# Nanobody swaps against a Lysinibacillus DUF3908 protein

The target is a DUF3908 domain-containing protein from Lysinibacillus.

Target sequence: MEYSNFKQSVYDGVLDNRGTLNRIIKYVDELLKEDIIAFYAKNLLNQNQTELFYFSSKGIYRVLVNGDSFICHFNNSEIVTKQIQIPQYSNEEHYLKVTFANGESIELNNVEDSNEDWQNEYSRFLKELYLVI

Starting nanobody, numbered sequentially rather than by an antibody scheme: QVQLQESGGGLVQAGGSLRLSCAASGSTSSINAVGWYRQAPGKEREQVAGIYSNGGTYYADSVKGRFTISRDNDTVYLQMNSLKPEDTAVYYCAAHEPSKSYPFKYTSYWGQGTQVTVSS

Folding the sequences together gives this model.
């Protein structure tokens, strides 16, 4: 999932919450600079549930949109397990679960995290993410 | 396909008001976002306001409290109050349709633009 394409869509005014998303981009780009190994986004067209995942060499930043504000959560705990469920068809439910030594987990799903049109591309994003984390 | 027609531009004195209209026609059901953009001579185009399918809105800092975006069916309005000479620009309406195959890709449909001139 290309962070540069996400940034461009925010700057072009295509996504809801542009004001908050502009602030998130400025915050994360200053914090991480070029240290973004992977980027993943949940619920891009549902402003109250948009959550951004930045996978960095330092750990994982999760940024939750919350109206005119955002919540940034940092987890630098070691990954102890990762699991992916891959069904027969790309638009069916793929499920990625990552468990950390501190007991936290991340659960990603191409059907729940996207809209009907993007489920095929999200399945590819989950498979790629599983390989790099 | 979506066609956009702007109207409501013109010449106004500083402190005055104008209301821009953007009438959309064609296949509008997949439009996620409609925005008003402006471009002054020698400057890059900038978004001044946006309205989204979920009812959310956006305003640039330079126009907050003075401009109001609204929607009535397939027509999007920009109410511009307390106009200043620096608001002088061509104002464009744009509608954005998300790609059916890839996140963060979109098709944009642009109006022809309407001139707004604010005299001191």
């Amino acid at each position: 999932m290309e962070y540069s394409n996400f940034k461009q869509s925010v700057y072009d005014g295509v996504l809801d919450n542009r004001g908050t998303l502009n602030r998130i981009i400025k915050y994360v780009d200053e914090l991480l600079k070029e240290d973004i190994i992977a980027f993943y986004a949940k619920n891009l067209l549902n402003q109250n549930q948009t959550e951004l995942f930045y996978f960095s060499s330092k750990g994982i930043y999760r940024v939750l949109v919350n109206g005119d504000s955002f919540i940034c959560h940092f987890n630098n705990s070691e990954i102890v397990t990762k699991q992916i469920q891959i069904p027969q068809y790309s638009n069916e439910e793929h499920y990625l679960k990552v468990t950390f030594a501190n007991g936290e987990s991340i659960e990603l799903n191409n059907v729940e995290d996207s809209n009907e049109d993007w489920q095929n591309e999200y399945s590819r994003f989950l498979k790629e993410l599983y390989l790099v984390i | 396909q979506v066609q956009l027609q702007e109207s409501g531009g013109g010449l106004v004195q500083a402190g005055g008001s104008l209301r821009l209209s953007c009438a959309a026609s064609g296949s509008t059901s997949s439009i996620n976002a409609v925005g008003w953009y402006r471009q002054a001579p020698g400057k890059e185009r900038e978004q001044v306001a946006g309205i989204y399918s979920n009812g959310g809105t956006y305003y640039a800092d330079s126009v907050k409290g003075r401009f109001t975006i609204s929607r009535d069916n397939d027509t999007v309005y920009l109410q511009m109050n307390s106009l200043k000479p620096e608001d002088t620009a061509v104002y464009y309406c744009a509608a954005h349709e998300p790609s059916k195959s890839y996140p963060f890709k979109y098709t944009s449909y642009w109006g022809q633009g309407t001139q707004v001139t604010v005299s001191s």

All structures and binding effects here are computed, not measured in a laboratory.

## CDR2 and the target loop

Y to R at position 52, in CDR2, is expected to strengthen the complex. The tyrosine hydrogen-bonds to the backbone of target G13 and rests against L15 and D16. Arginine bonds to the target backbone at G13, V14 and L15 and forms a salt bridge with D16, so its flexible, positive side chain appears to suit this loop. R52 is carried forward in the running best.

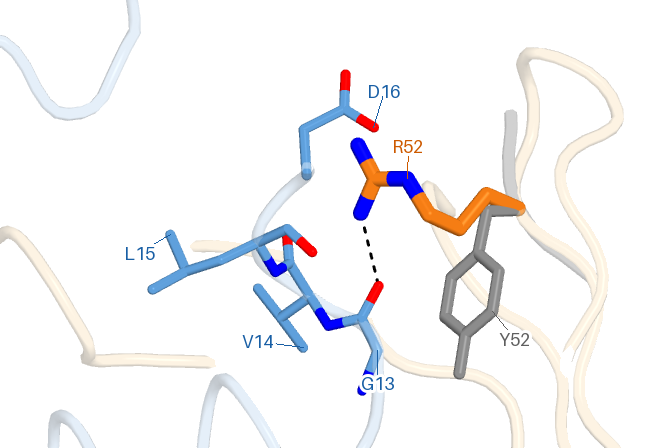
Y (gray) to R (orange) at position 52 beside target G13 to D16 (blue), with the old binder laid onto the new pose. Dashes in these pictures mark polar contacts in a single prediction; the text counts only contacts that most of the models share.

## CDR3 and its neighboring loops

Y to L at position 102 with Y to H at position 106, both in CDR3, computes as flat for binding. L102 still lies against target E121. H106 keeps the hydrogen bond to target D12, though not the one to the Q8 backbone. The retained contacts may be enough, and the running best stands.

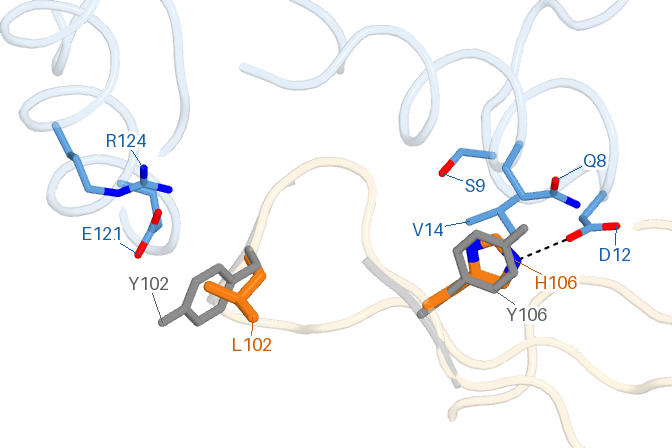
Y to H at position 106 and Y to L at position 102, near target Q8, D12 and E121.

With R to M at position 52 and F to E at position 104, the binder is predicted to hold the target more loosely. Methionine cannot make arginine's polar bonds. In CDR3, F104 sits among target M1, N5, F6, L15, F39 and L44, whereas the glutamate side chain meets only N5. A charge probably suits this largely hydrophobic pocket poorly, though neither swap is isolated.

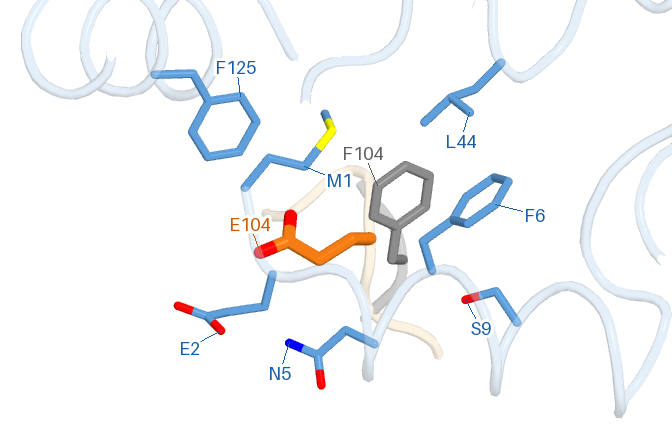
F to E at position 104, with target M1, N5, F6 and L44.

When N to Y at position 32, in CDR1, is modeled, the complex is greatly destabilized. Tyrosine still touches target V14 but loses asparagine's hydrogen bond to its backbone. Binder R52 also loses its bonds to target G13 and V14, suggesting that the bulky ring disturbs the fit along the loop.

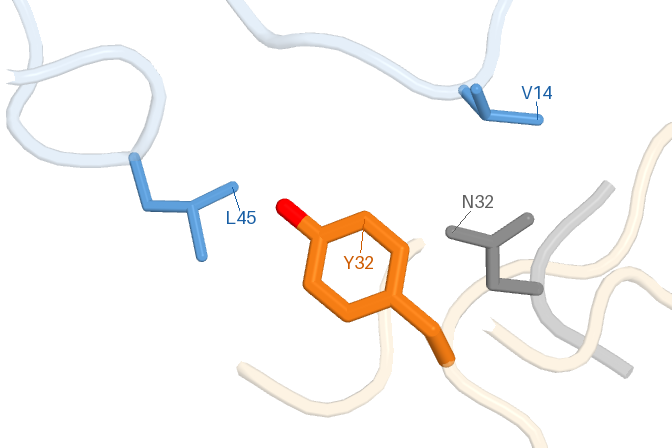
N to Y at position 32, with target V14 and L45.

For the variant with H to K at position 96, in CDR3, predicted affinity falls steeply. Histidine nestles against target D12 and V14. The lysine variant cannot be placed reliably on the target, so no new contacts explain the loss, but the compact ring may fit where a long, charged chain does not.

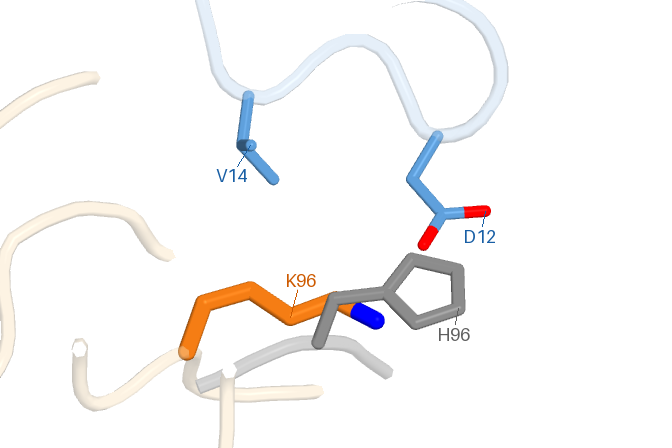
H to K at position 96, with target D12 and V14.

## CDR3 along the target helices

P to F at position 103 is expected to weaken the complex. Proline fits against target W118, E121, Y122 and F125. Phenylalanine keeps only W118 of these and reaches toward L15 and L44, while binder K100 and F104 lose their backbone hydrogen bonds to the target. Proline probably both fills this site and shapes the loop.

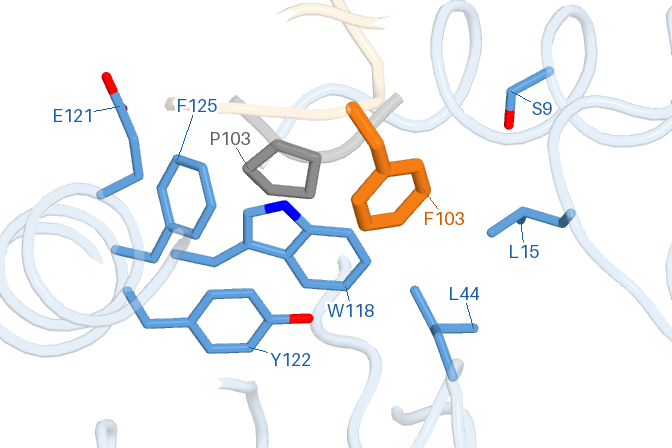
P to F at position 103, with target L15, L44, W118, Y122 and F125.

P to T at position 98 with Y to D at position 102 computes as strongly negative for binding. Proline only grazes target V14, and threonine makes no lasting contact. D102 gains a salt bridge with target R124 but puts a negative charge beside E121, where tyrosine rested. Binder K105 also comes near the like-charged target R124. Repulsion and altered loop shape could both contribute.

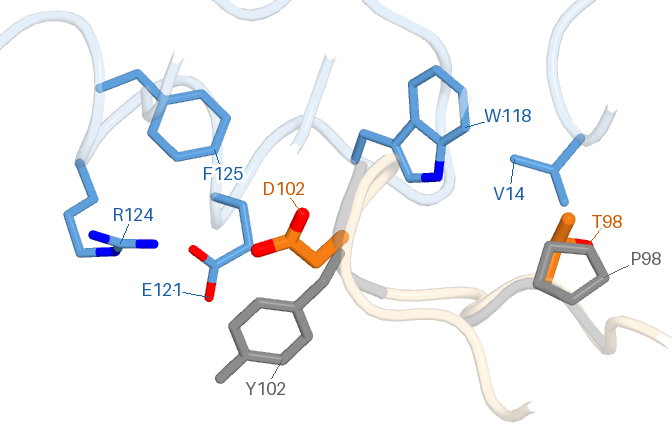
Y to D at position 102 and P to T at position 98, with target V14, E121 and R124.

With H to E at position 96 and Y to T at position 102, binding is predicted to be much looser. H96 normally meets target D12 and V14, and Y102 meets target E121, but this variant has no dependable bound structure to compare. That echoes the lysine result and casts suspicion on losing H96, without clearing T102.

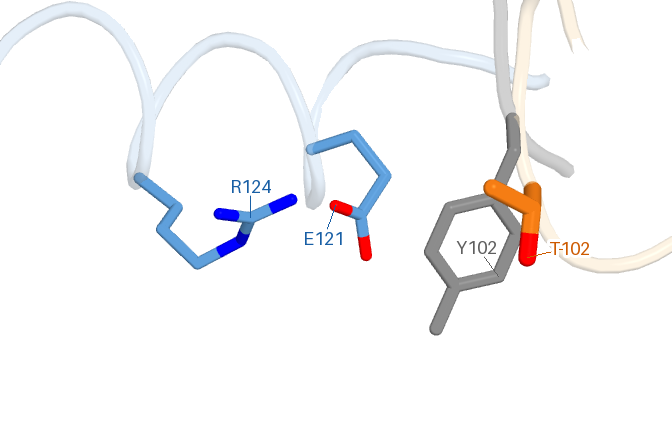
Y to T at position 102 near target E121 and R124, with the variant laid onto the earlier design's pose.

## The pocket around target F6

When R to V at position 52 and F to I at position 104 are modeled together, the complex is heavily destabilized. Valine gives up arginine's polar bonds and just brushes target G13. Isoleucine keeps target N5, F6 and L44 but loses M1, L15 and F39. Binder N54 and K100 also lose hydrogen bonds to the target. Either swap could be responsible.

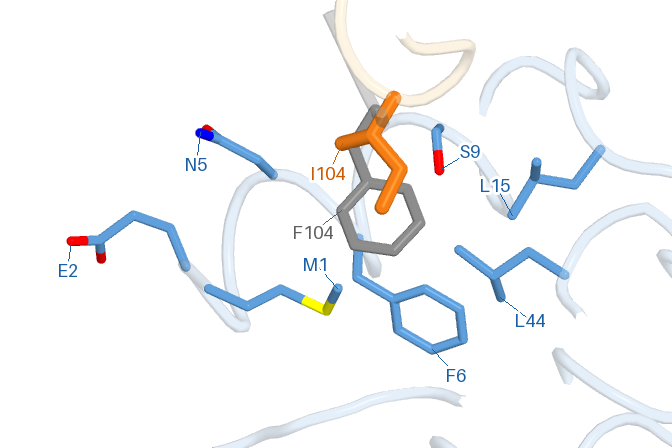
F to I at position 104, with target M1, N5, F6, L15 and L44.

For F to W at position 104 alone, predicted affinity falls. Tryptophan retains most of the pocket and adds target A41, but loses L15 and the backbone hydrogen bond to S9. Binder N54 also lets go of target D16. The larger ring may shift how the binder sits.

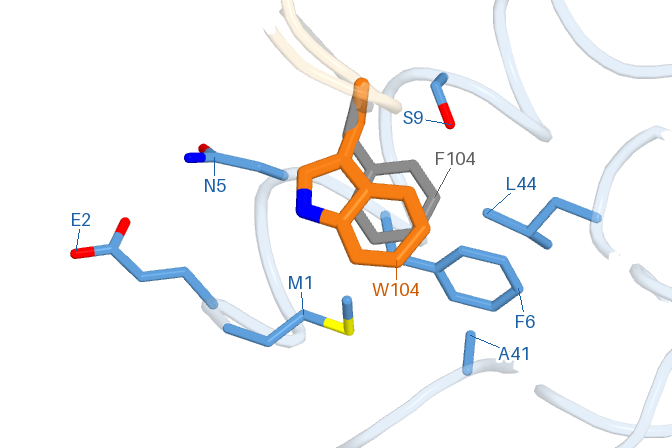
F to W at position 104, with target F6, S9, A41 and L44.

## The target loop and the D117 edge

N to H at position 32 with R to S at position 52 is expected to leave the complex about as stable. Serine hardly reaches target D16, while H32 hydrogen-bonds to D16 in place of asparagine's bond to the V14 backbone. The new bond may compensate, or the old ones may matter less than they appear to.

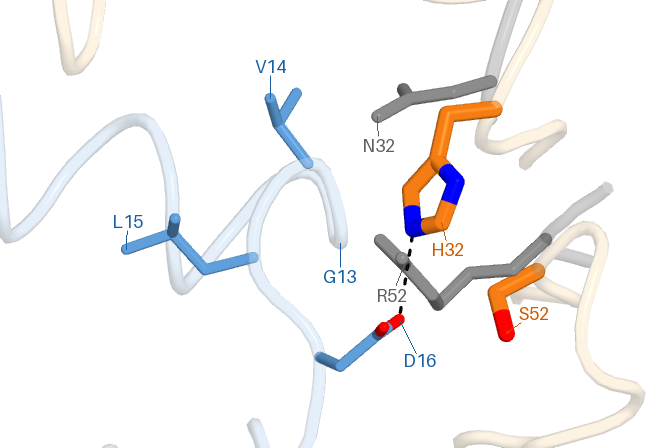
R to S at position 52 and N to H at position 32, beside target G13 to D16.

R to N at position 52 computes as flat for binding against the running best. Asparagine only skims target G13 and D16, losing the salt bridge and hydrogen bonds, so the contacts do not explain the tie. Arginine's earlier gain may owe something to removing tyrosine. R52 stays.

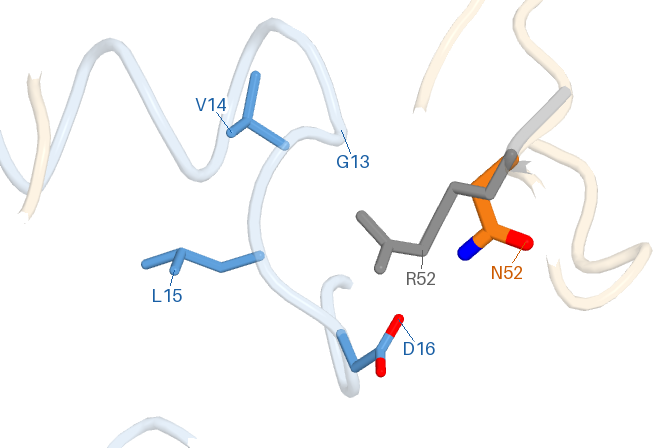
R to N at position 52, beside target G13 to D16.

With N to V at position 32 and K to V at position 100, the variant is predicted to bind much like the running best and is not kept. V32 touches target V14 without asparagine's hydrogen bond, which suggests that bond is dispensable. In CDR3, V100 preserves lysine's contact with target D117 and its backbone hydrogen bond to W118, which needs no particular side chain.

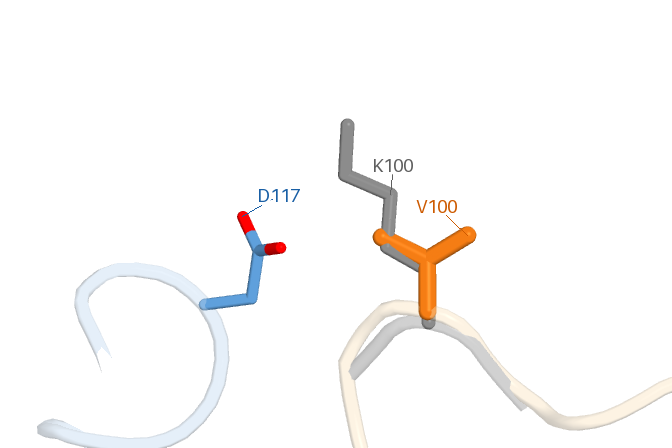
K to V at position 100, with target D117.

When P to G at position 98 is modeled, the complex is sharply destabilized. Only a glancing contact with target V14 disappears at this position, but binder N32 also loses its hydrogen bond to V14. Proline likely braces CDR3 in a way that flexible glycine cannot.

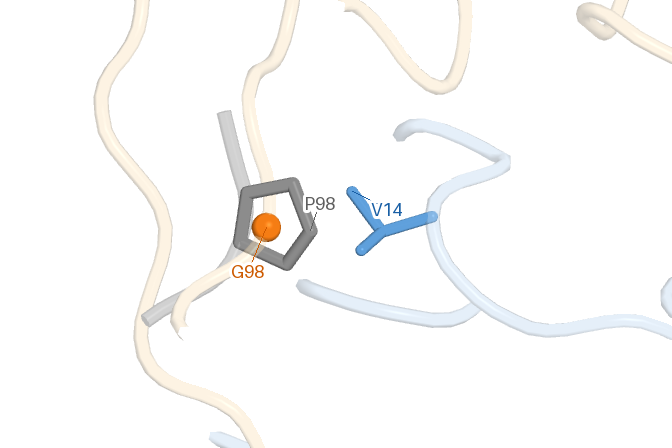
P to G at position 98, with target V14.

For K to R at position 100 with S to F at position 101, predicted affinity rises. Arginine keeps the backbone bond to target W118 and adds a salt bridge with D117 that lysine did not make. F101 settles against target D117, where serine made only faint contact. Charge pairing, added packing or both may help, and both swaps join the running best.

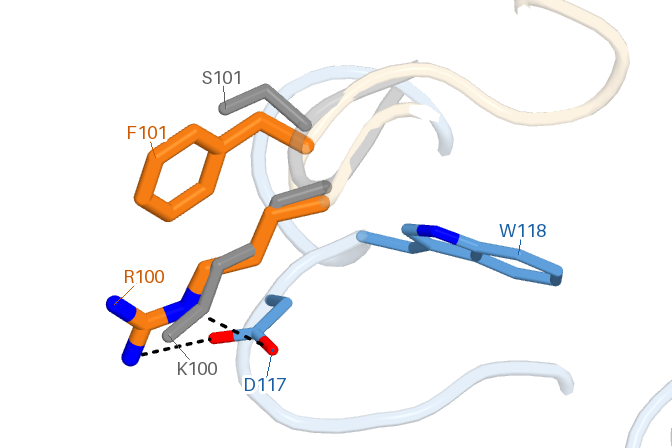
K to R at position 100 and S to F at position 101, with target D117 and W118.

R to T at position 52 with P to G at position 98 is expected to weaken the complex greatly. Threonine trades arginine's polar bonds for a light touch on target G13, while glycine, like proline, grazes target V14. Binder N32, N54 and F104 all lose hydrogen bonds to the target. Glycine was damaging alone and may account for much of this.

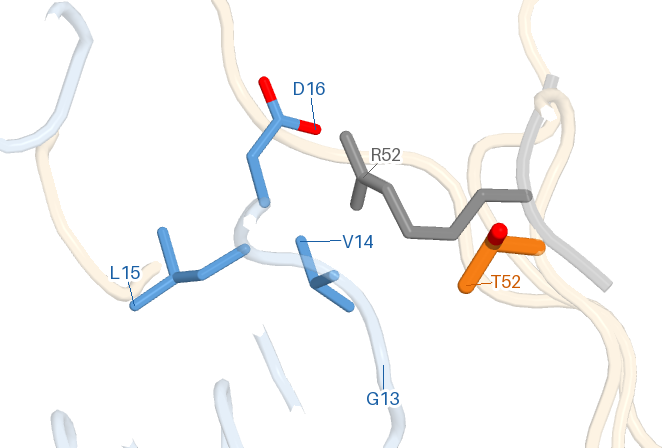
R to T at position 52, beside target G13 to D16.

## The CDR3 tip

Y to H at position 102 with F to I at position 104 computes as positive for binding. Histidine keeps target E121 and adds F125. Isoleucine covers less of the pocket than phenylalanine, meeting only target M1, N5 and F6, so contacts explain the gain incompletely. I104 fared badly alongside V52, which suggests that the accompanying residues matter. Both swaps are carried forward.

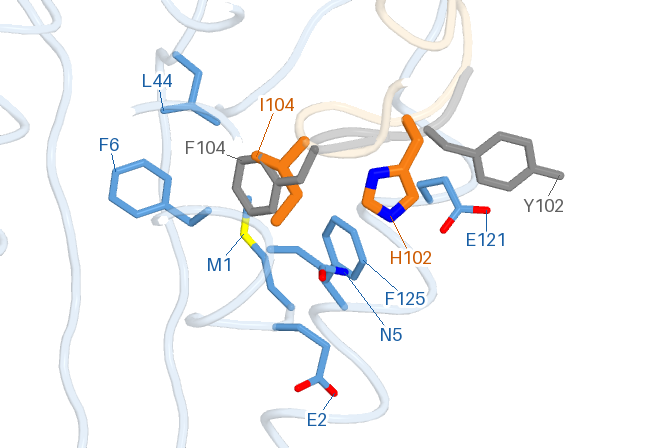
F to I at position 104 and Y to H at position 102, with target M1, N5, F6, E121 and F125.

With F to L at position 101, the variant is predicted to bind just like the running best. Leucine exchanges the ring's packing against target D117 for faint contacts with D117, W118 and E121. An aromatic side chain seems unnecessary here, though F101 stays.

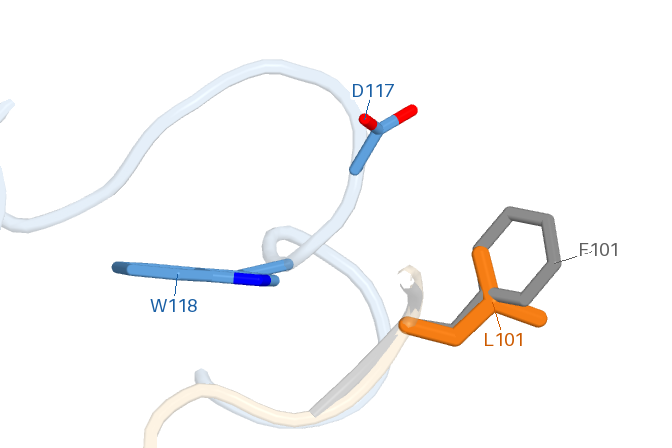
F to L at position 101, with target D117 and W118.

## The whole interface

The overall best design carries R52, R100, F101, H102 and I104. It is predicted to bind far better than the start, with a confidently modeled interface.

Final sequence: QVQLQESGGGLVQAGGSLRLSCAASGSTSSINAVGWYRQAPGKEREQVAGIRSNGGTYYADSVKGRFTISRDNDTVYLQMNSLKPEDTAVYYCAAHEPSRFHPIKYTSYWGQGTQVTVSS

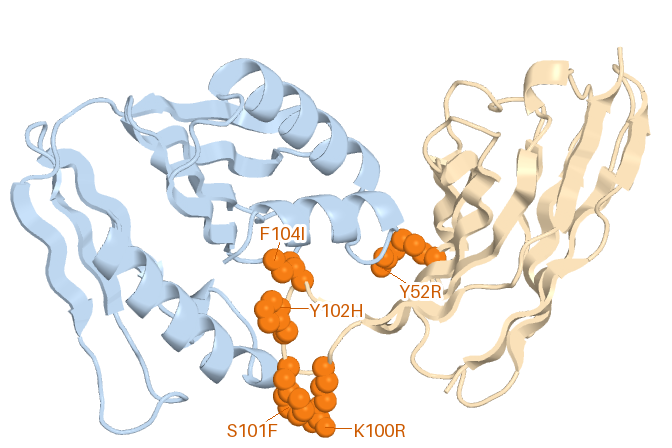
The final complex, with the target pale blue, the binder pale orange and side chains that differ from the start as orange spheres.

Along target D12 to D16, the predictions favor keeping binder H96 against D12 and V14, with a hydrogen-bonding ring, tyrosine or histidine, at position 106. Position 52 does well with arginine, and about equally with the smaller, polar asparagine. Position 32 accepts modestly sized side chains in the combinations tried.

Along target D117 to F125, they favor binder P103 against the aromatic residues, and R100 near D117 paired with phenylalanine or leucine at position 101. The pocket around target F6 suits a medium-sized hydrophobic residue at binder position 104: phenylalanine, or isoleucine together with H102.

The predictions argue against replacing binder H96 or P103, or even P98, which scarcely contacts the target. They also disfavor the bulk of tyrosine at position 32 and tryptophan at position 104. Acidic residues at positions 102 and 104 look unfavorable too, although each appears only alongside another swap.